Biochemist: The target is the HTH-type transcriptional regulator RipA from Actinomycetota: MIVATFPMGPGSVFDWHAHPDHQLAWSSSGVLTVRSEDSTWVLPPTRALWIPAGVPHQTLSSGSATMQTLYVRPAGCPISWPAPTPVAASLLLAELIAYLDSDTLDAQRRARGEAVLADLLEPVGLATIELRMPAGEPARRVAQALRANPADKRTLADWGREVAASGRTLERAFLADTGVPFARWRTLLRLRAALPALAAGEPVGNVARHVGYESTSAFVAAFSRETGTTPAAHFRRRAGATDPDTSRPASD

The starting nanobody, numbered sequentially along its chain, is: QVQLQESGGGLVQAGGSLRLSCAASGRTRRIVDMGWFRQAPGKEREFVATINLIMLRTYYTDSVKGRFTISRDNAKNTVYLQMNSLKPDDTAVYYCAASRKGYPDYNIEGNYDYWGQGTQVTVSS

A model of the two together, with the target as the first chain:
């Protein structure tokens, strides 16, 4: 396994690429966004993404982040997951990545550390909101405009006037191409757009307004329905035993 | 500690070709990017090309795209710059550079930790 460090300033992008090694994408600080053809994953330091060899992907950061990622040869790898898979990034996994990032680690210690790291890769649920784009115009133009401004409140009728198509034609195109009605598609878009700010710990009410919700409770309800968890709980970093911000029994 | 040693510089006629080599030695395991900068007399050092050794991505300044090719030796810690269709404006000291990190801003001189001594390339008209 090879550990490589990728400092990312705000708005940084590693554009679409693929490589022959498996990758465990993880950041020691900040939030990563990883895109595949069909899916988007938002990764705070408490989550990593296993990317199988040869899978095309793009990595982005809206804020500052430090990506410390692992590259693993497929030959002799015990993991055979066929698709990008979210995993928990425990404190032990994080420290083990740092341990393996040594220039002076001998081959036997490295092999043992790599074996323990492989054992720690446990799949978890992560709010990945799959959002398919419409294939053809004019629906594709509407979807691109909404991706650029998720808070846009124009109805399908309004969009129909903008792109010279009927609202019914647009609705049919969204359903056929994306598998969901426009209203649902826009809800998923807004929730996905909220993920980076939520993962960064921004206040839920501010995030809700930014993506076009008039009430925080409506946003929380929509998020919980789509992800099975609340915005506050979904990205919560697991507190250590000595974290002064937690209400834990005295045990230091 | 990483040491970089350039070779392959020299005098060549316009339209000719040269191949520069950069050999890395020492603690090379953590090198992520290796590339080339150049400095003409009286000018600031400028980015030429880099390769990310992990993602296997190559990057070039616009003035050398299609003429220069950066590559690596699979068996050695060595990076090559194949320079074809050389012009008098390519005359410079060429420096090998390496970074322990993969920056999205691959063309920023300050992102490179290790530098070679430089090799002179002179293109005569």

Structural biologist: Every structure and every effect on binding here is computed by a predictive model rather than measured.

Biochemist: The first mutant has glutamine in place of Arg29 and serine in place of Val32 in CDR1, tyrosine in place of Met55 in CDR2, and asparagine in place of Lys101 in CDR3. What does that do to binding?

Structural biologist: Arg29 hydrogen-bonds to the target's Met1 backbone. Val32 touches target Phe6, Met55 lies against target Phe6, Phe14 and His17, and Lys101 against target Thr5 and Pro7. The swaps greatly weaken predicted binding, so the starting design remains our reference. The mutant has no reliable pose to read contacts from, and no single swap can be blamed.

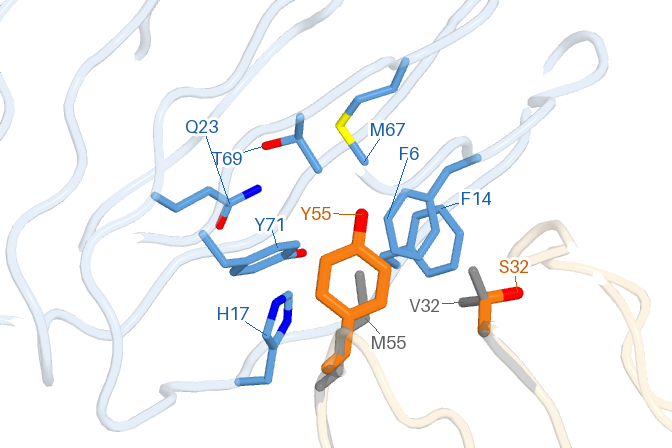
Tyrosine in place of Met55 and serine in place of Val32, overlaid on the starting pose near target Phe6, Phe14 and His17, with old side chains gray, new ones orange and target residues blue. These views use one predicted model apiece and draw its polar contacts as dashes; only those that persist from model to model count as bonds in the text.

Biochemist: Is arginine in place of Asn111, a CDR3 residue with no steady target contact, likely to hurt the interaction?

Structural biologist: Yes, it likely hurts, and the swap is dropped. The arginine finds no lasting partner either, while binder Arg29 comes to rest against target Arg110. That pairs like charges, but the contacts don't clearly explain the decline.

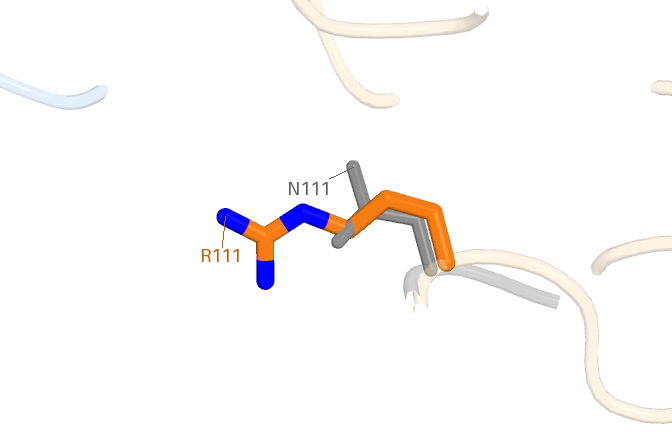
Arginine in place of Asn111, with no target residue close enough to draw.

Biochemist: Binder Arg30 forms salt bridges with target Asp101 and Asp103. If we introduced lysine in place of Arg30, should we expect improvement?

Structural biologist: Yes, improvement is expected, and this becomes the reference. Lysine keeps the bridge to target Asp101, adds a hydrogen bond to its backbone and still touches Asp103. Binder Arg100 now bridges to that Asp103, and binder Arg29 meets target Arg110. Both aspartates thus keep a positive partner, and the gain may reflect this rearrangement more than lysine itself.

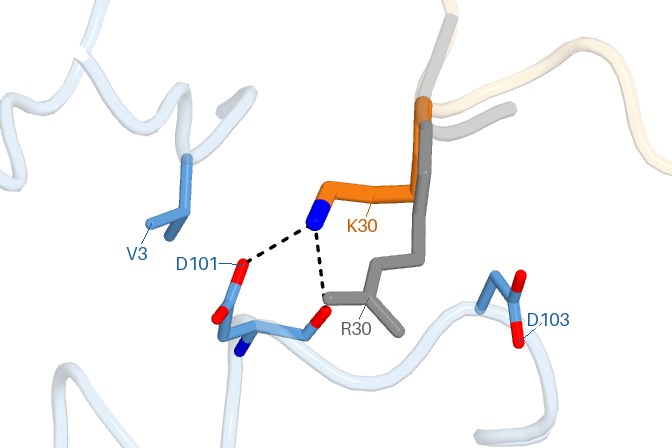
Lysine in place of Arg30, beside target Val3, Asp101 and Asp103.

Biochemist: In CDR2, Arg57 hydrogen-bonds to the target's Trp16 backbone and leans on its His17. How would binding shift with methionine in place of Arg57?

Structural biologist: It would probably strengthen, so we carry methionine forward. The hydrogen bond goes, and the new side chain lies along target Asp15 and His17. I infer that nonpolar contact serves this loop better than a charged group, which is costly to strip of water.

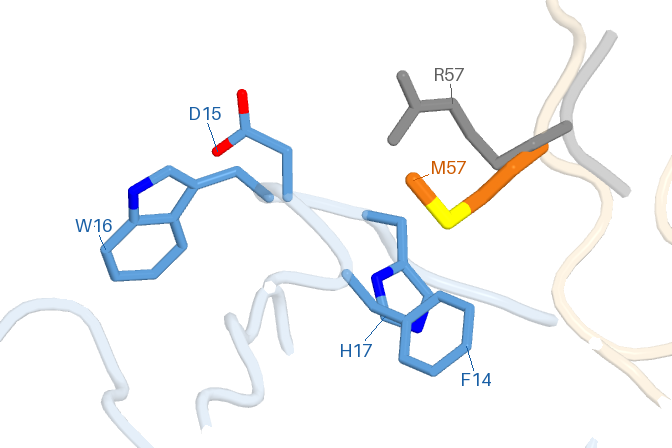
Methionine in place of Arg57, with target Phe14, Asp15, Trp16 and His17.

Biochemist: Briefly: isoleucine in place of Val32, which touches target Phe6, and binding?

Structural biologist: No notable effect is predicted, so valine stays. Isoleucine reaches target Ala4 as well as Phe6. There seems to be room for the extra carbon, but little reward.

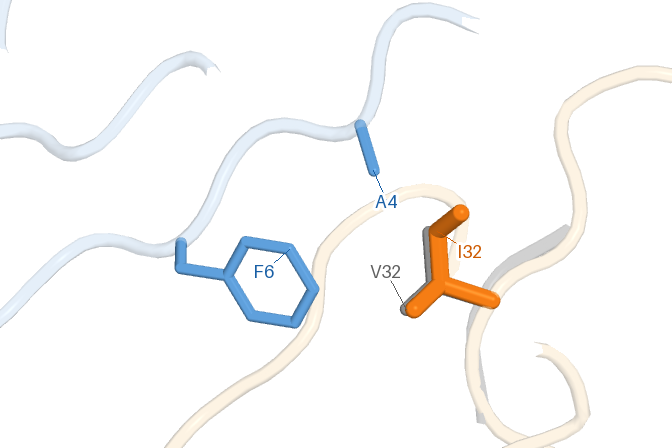
Isoleucine in place of Val32, next to target Ala4 and Phe6.

Biochemist: Consider tyrosine in place of Ile54, leucine in place of Met57, glycine in place of Ser99 and threonine in place of Pro104. Is that likely to be harmful?

Structural biologist: Ile54 touches target Tyr71, Met57 target Asp15 and His17, and Pro104 target Met8, Ser12 and Phe14; Ser99 has no steady partner. The set is likely beneficial, and all four swaps enter the reference.

Tyr54 spans target Ile2 and Tyr71, and Leu57 covers target Phe14 and His17. Thr104 gives up target Met8 but keeps Phe14 and hydrogen-bonds to Ser12, while Gly99 stays out of contact. Binder Arg29, Val32 and Asn52 gain target Ile2, Ala4 and Phe6 respectively, though binder Leu56 leaves target Pro20. Fuller coverage of the target's nonpolar strand residues may explain the gain, but no swap can be credited individually.

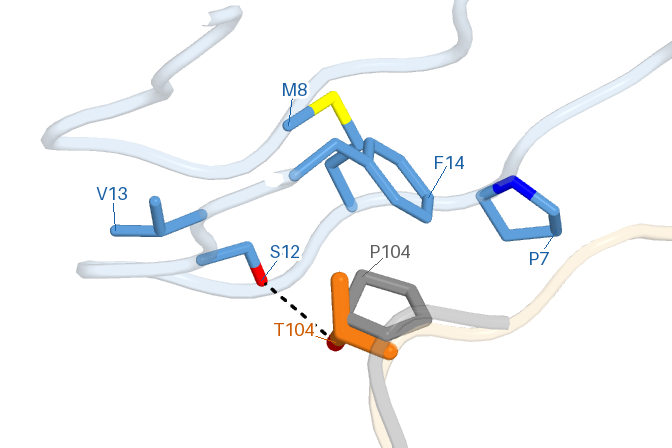
Threonine in place of Pro104, near target Met8, Ser12 and Phe14.

Biochemist: Binder Lys101 rests on target Thr5 and Pro7. What does asparagine in place of Lys101 do on its own?

Structural biologist: Predicted binding holds steady, and lysine stays. Asparagine touches the same pair, so the charge appears unnecessary. Binder Thr104 loses its hydrogen bond to target Ser12 at no evident cost.

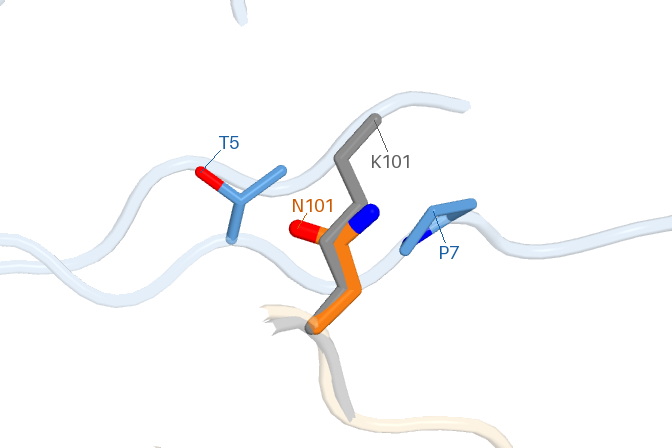
Asparagine in place of Lys101, against target Thr5 and Pro7.

Biochemist: Would arginine in place of Ile108, which makes no lasting target contact from CDR3, hurt the interaction?

Structural biologist: No, it probably stays the same, and we keep isoleucine. Arginine doesn't engage the target either, which may be why such different chemistry is tolerated.

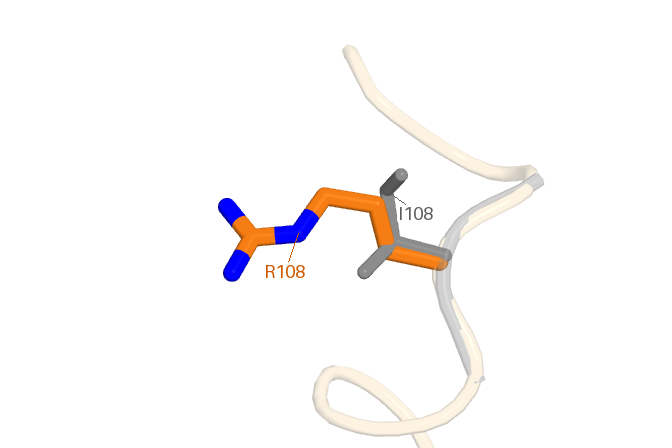
Arginine in place of Ile108, with no target residue within drawing range.

Biochemist: If we introduced lysine in place of Arg27, asparagine in place of Arg29, tryptophan in place of Tyr54 and threonine in place of Gly102, should we expect improvement?

Structural biologist: Arg27 grazes target Asp103 and Thr104. Arg29 contacts target Met1, Ile2, Asp103 and Arg110, and Tyr54 target Ile2 and Tyr71. Gly102 makes a backbone-to-backbone hydrogen bond with target Thr5. Expect a steep decline; the reference stands.

Lys27 only brushes target Asp103, and Asn29 target Ile2. Trp54 adds target Asp21. Thr102 keeps the backbone bond but presses against target Phe6 and Phe14, and binder Asn52 loses that Phe6. A branched side chain may crowd a spot suited to glycine, though the other swaps could also be responsible.

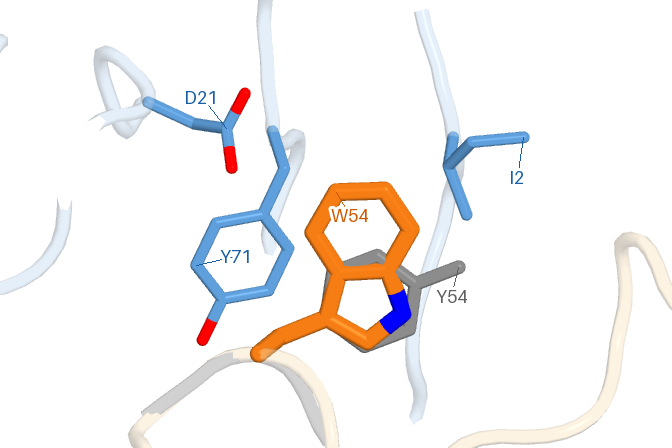
Tryptophan in place of Tyr54, among target Ile2, Asp21 and Tyr71.

Biochemist: How would binding shift with only lysine in place of Arg27, given that light contact with target Asp103 and Thr104?

Structural biologist: It would probably not shift, so arginine remains. Lysine has no steady partner, and binder Thr104 loses its hold on target Ser12. This swap alone doesn't account for the previous mutant's decline.

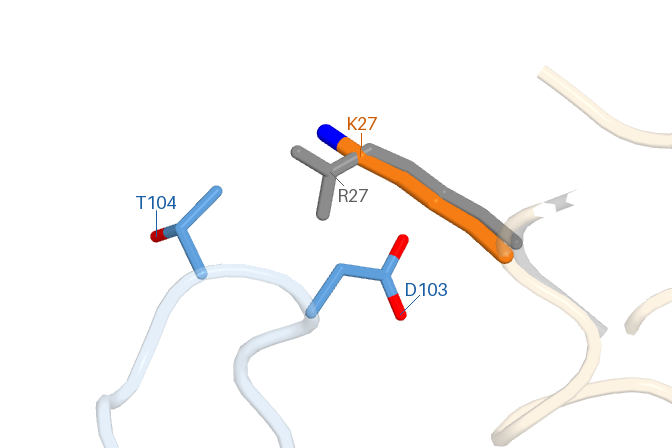
Lysine in place of Arg27, near target Asp103 and Thr104.

Biochemist: Binder Lys30 holds target Asp101 by side chain and backbone, and touches Asp103. Briefly: arginine back in place of Lys30?

Structural biologist: No real effect is predicted, and lysine stays. Arginine loses the backbone bond but keeps the salt bridge and the other contact. Lysine's earlier advantage apparently depends on its surroundings; here either positive residue serves.

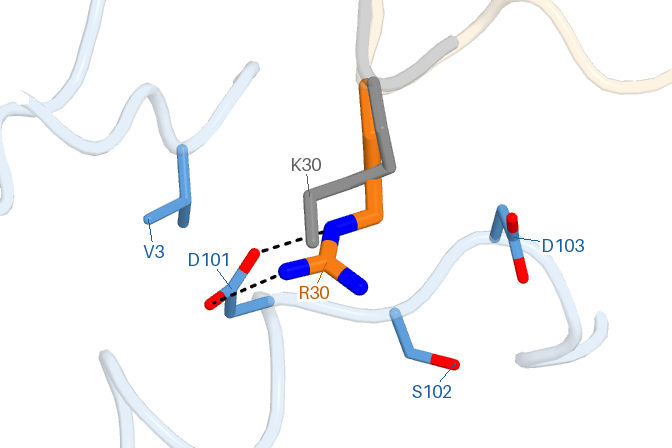
Arginine in place of Lys30, beside target Asp101, Ser102 and Asp103.

Biochemist: Is it likely to be harmful to combine arginine in place of Lys30, arginine in place of Tyr54, tyrosine in place of Lys101 and serine in place of Asn107?

Structural biologist: Lys30 engages target Asp101 and Asp103, Tyr54 target Ile2 and Tyr71, and Lys101 target Thr5 and Pro7; Asn107 has no regular contact. The combination is likely neutral, and isn't adopted.

Each new residue keeps those partners, although Arg30 lacks the backbone bond, and Ser107 stays clear. Binder Arg27 settles against target Asp103, while binder Asn52 leaves target Phe6. Arginine's long carbon chain may stand in for the ring at binder position 54.

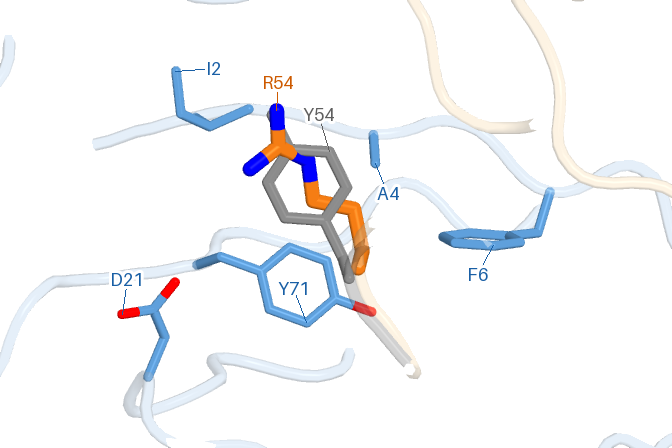
Arginine in place of Tyr54, near target Ile2, Asp21 and Tyr71.

Biochemist: What does arginine in place of Lys101 do, where the lysine meets target Thr5 and Pro7?

Structural biologist: Nothing notable in the prediction, so the reference is unchanged. Arginine lies against the same two residues, neither of which offers a charge to pair with.

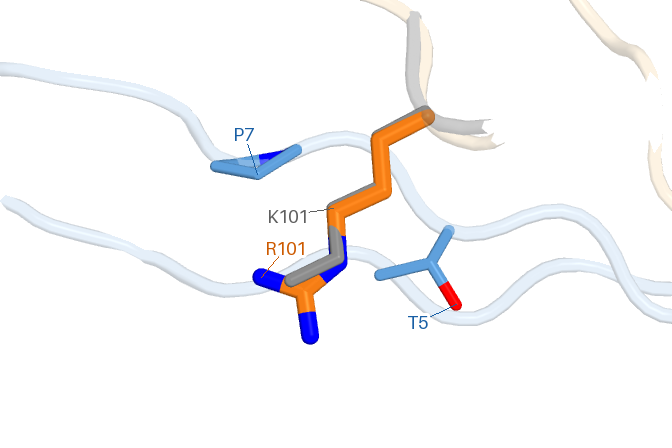
Arginine in place of Lys101, alongside target Thr5 and Pro7.

Biochemist: Binder Arg100 forms a salt bridge with target Asp103. Is glutamate in place of Arg100 likely to hurt?

Structural biologist: No, the interaction probably stays the same, and we retain arginine. Glutamate only skims target Thr5, and binder Lys30 loses its bond to the target's Asp101 backbone. However, binder Arg27 takes over the bridge to target Asp103, which may cushion the charge reversal.

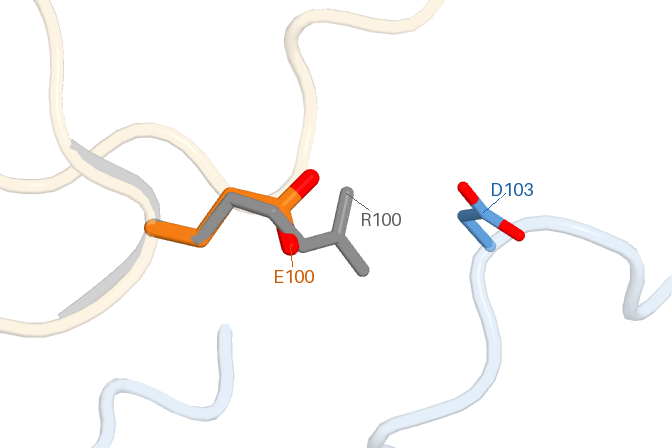
Glutamate in place of Arg100, shown with target Asp103.

Biochemist: Should we expect improvement from serine in place of Arg29, arginine in place of Lys30, isoleucine in place of Val32 and leucine in place of Lys101?

Structural biologist: Arg29 reaches target Met1, Ile2, Asp103 and Arg110, and Lys30 both target aspartates. Val32 touches target Ala4 and Phe6, and Lys101 target Thr5 and Pro7. Expect no meaningful change; the reference stays.

Ser29 merely brushes target Ile2, while Arg30 bridges to both aspartates. Ile32 and Leu101 keep their predecessors' partners, and binder Asn52 loses target Phe6. For all its contacts, binder Arg29 looks dispensable in this combination, perhaps because removing it also relieves repulsion from target Arg110.

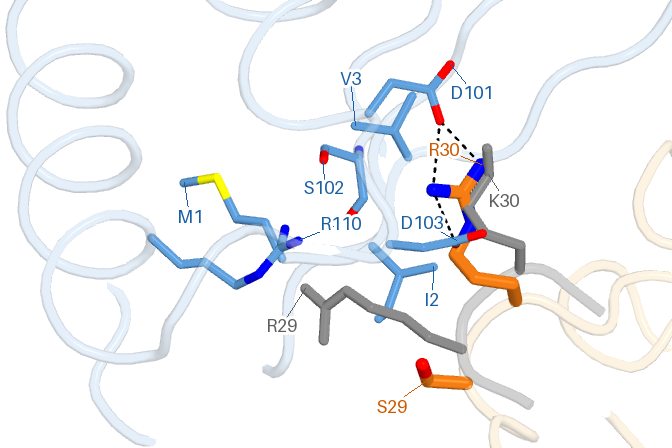
Arginine in place of Lys30 and serine in place of Arg29, near target Met1, Ile2, Asp101, Asp103 and Arg110.

Biochemist: Binder Met55 nestles against target Phe6, Phe14 and His17. How would binding shift with proline in place of Met55?

Structural biologist: It would likely weaken sharply, so methionine stays. Proline touches target His17, His19 and Tyr71 but neither phenylalanine. Binder Arg29, Asn52 and Leu56 also lose target Ile2, Phe6 and His19 respectively. The aromatic cluster seems to need methionine's flexible reach, and proline may distort CDR2 as well.

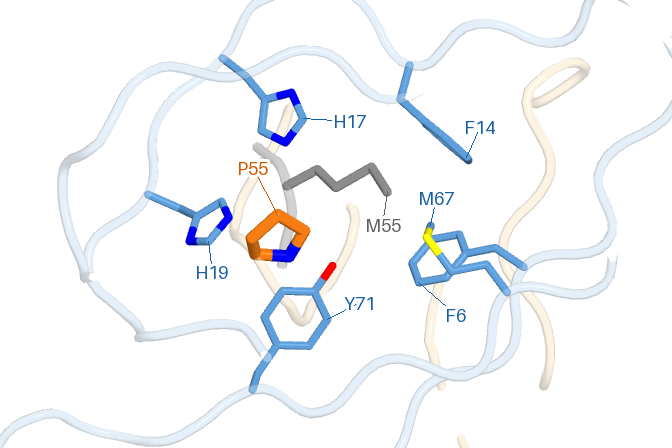
Proline in place of Met55, among target Phe6, Phe14, His17, His19 and Tyr71.

Biochemist: Briefly: glycine in place of Asn52, phenylalanine in place of Met55, arginine in place of Tyr59 and leucine in place of Thr104?

Structural biologist: Asn52 touches target Phe6, Met55 fills that aromatic cluster, Tyr59 grazes target Phe14, and Thr104 meets target Ser12 and Phe14. The swaps severely impair predicted binding, and none is kept.

Gly52 and Arg59 make no steady contact. Leu104 keeps both neighbors but cannot hydrogen-bond through its side chain, and binder Leu56 loses target His19. Phe55 retains methionine's partners and adds target Tyr71. A rigid ring may fit poorly there, as the tyrosine mutant also hints, but neither aromatic swap appears alone.

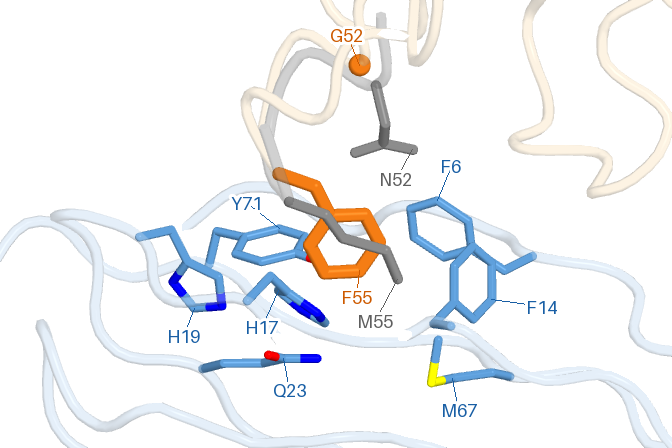
Phenylalanine in place of Met55 and glycine in place of Asn52, near target Phe6, Phe14, His17 and Tyr71.

Biochemist: Which design comes out best overall?

Structural biologist: The reference carrying Lys30, Tyr54, Leu57, Gly99 and Thr104. It has a confidently modelled interface and far better predicted binding than the start: QVQLQESGGGLVQAGGSLRLSCAASGRTRKIVDMGWFRQAPGKEREFVATINLYMLLTYYTDSVKGRFTISRDNAKNTVYLQMNSLKPDDTAVYYCAAGRKGYTDYNIEGNYDYWGQGTQVTVSS

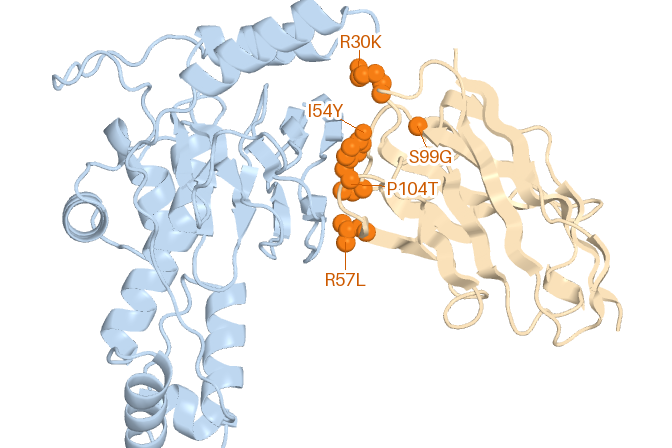
The whole final complex, with the target pale blue, the binder pale orange and side chains that differ from the start as orange spheres.

Biochemist: So what does this target want from a binder?

Structural biologist: The predictions favor nonpolar cover for the target's Phe6, Phe14 and His17, with methionine at binder position 55 and leucine or methionine at 57. Valine or isoleucine at binder 32 suits target Ala4 and Phe6, and a large side chain such as tyrosine at 54 spans target Ile2 and Tyr71. In CDR3, the favored design pairs Gly102 with the target's Thr5 backbone and sets Thr104 against target Ser12 and Phe14, though that threonine's hydrogen bond seems optional.

Target Asp101 and Asp103 appear to want positive partners: lysine or arginine at binder 30, supported by arginine at 100 or 27. Binder position 101 accepts varied chemistry.

The predictions argue against proline at binder 55 and arginine at 111 and, less firmly, against rings at 55 or a branched side chain at 102, which appear only alongside other swaps.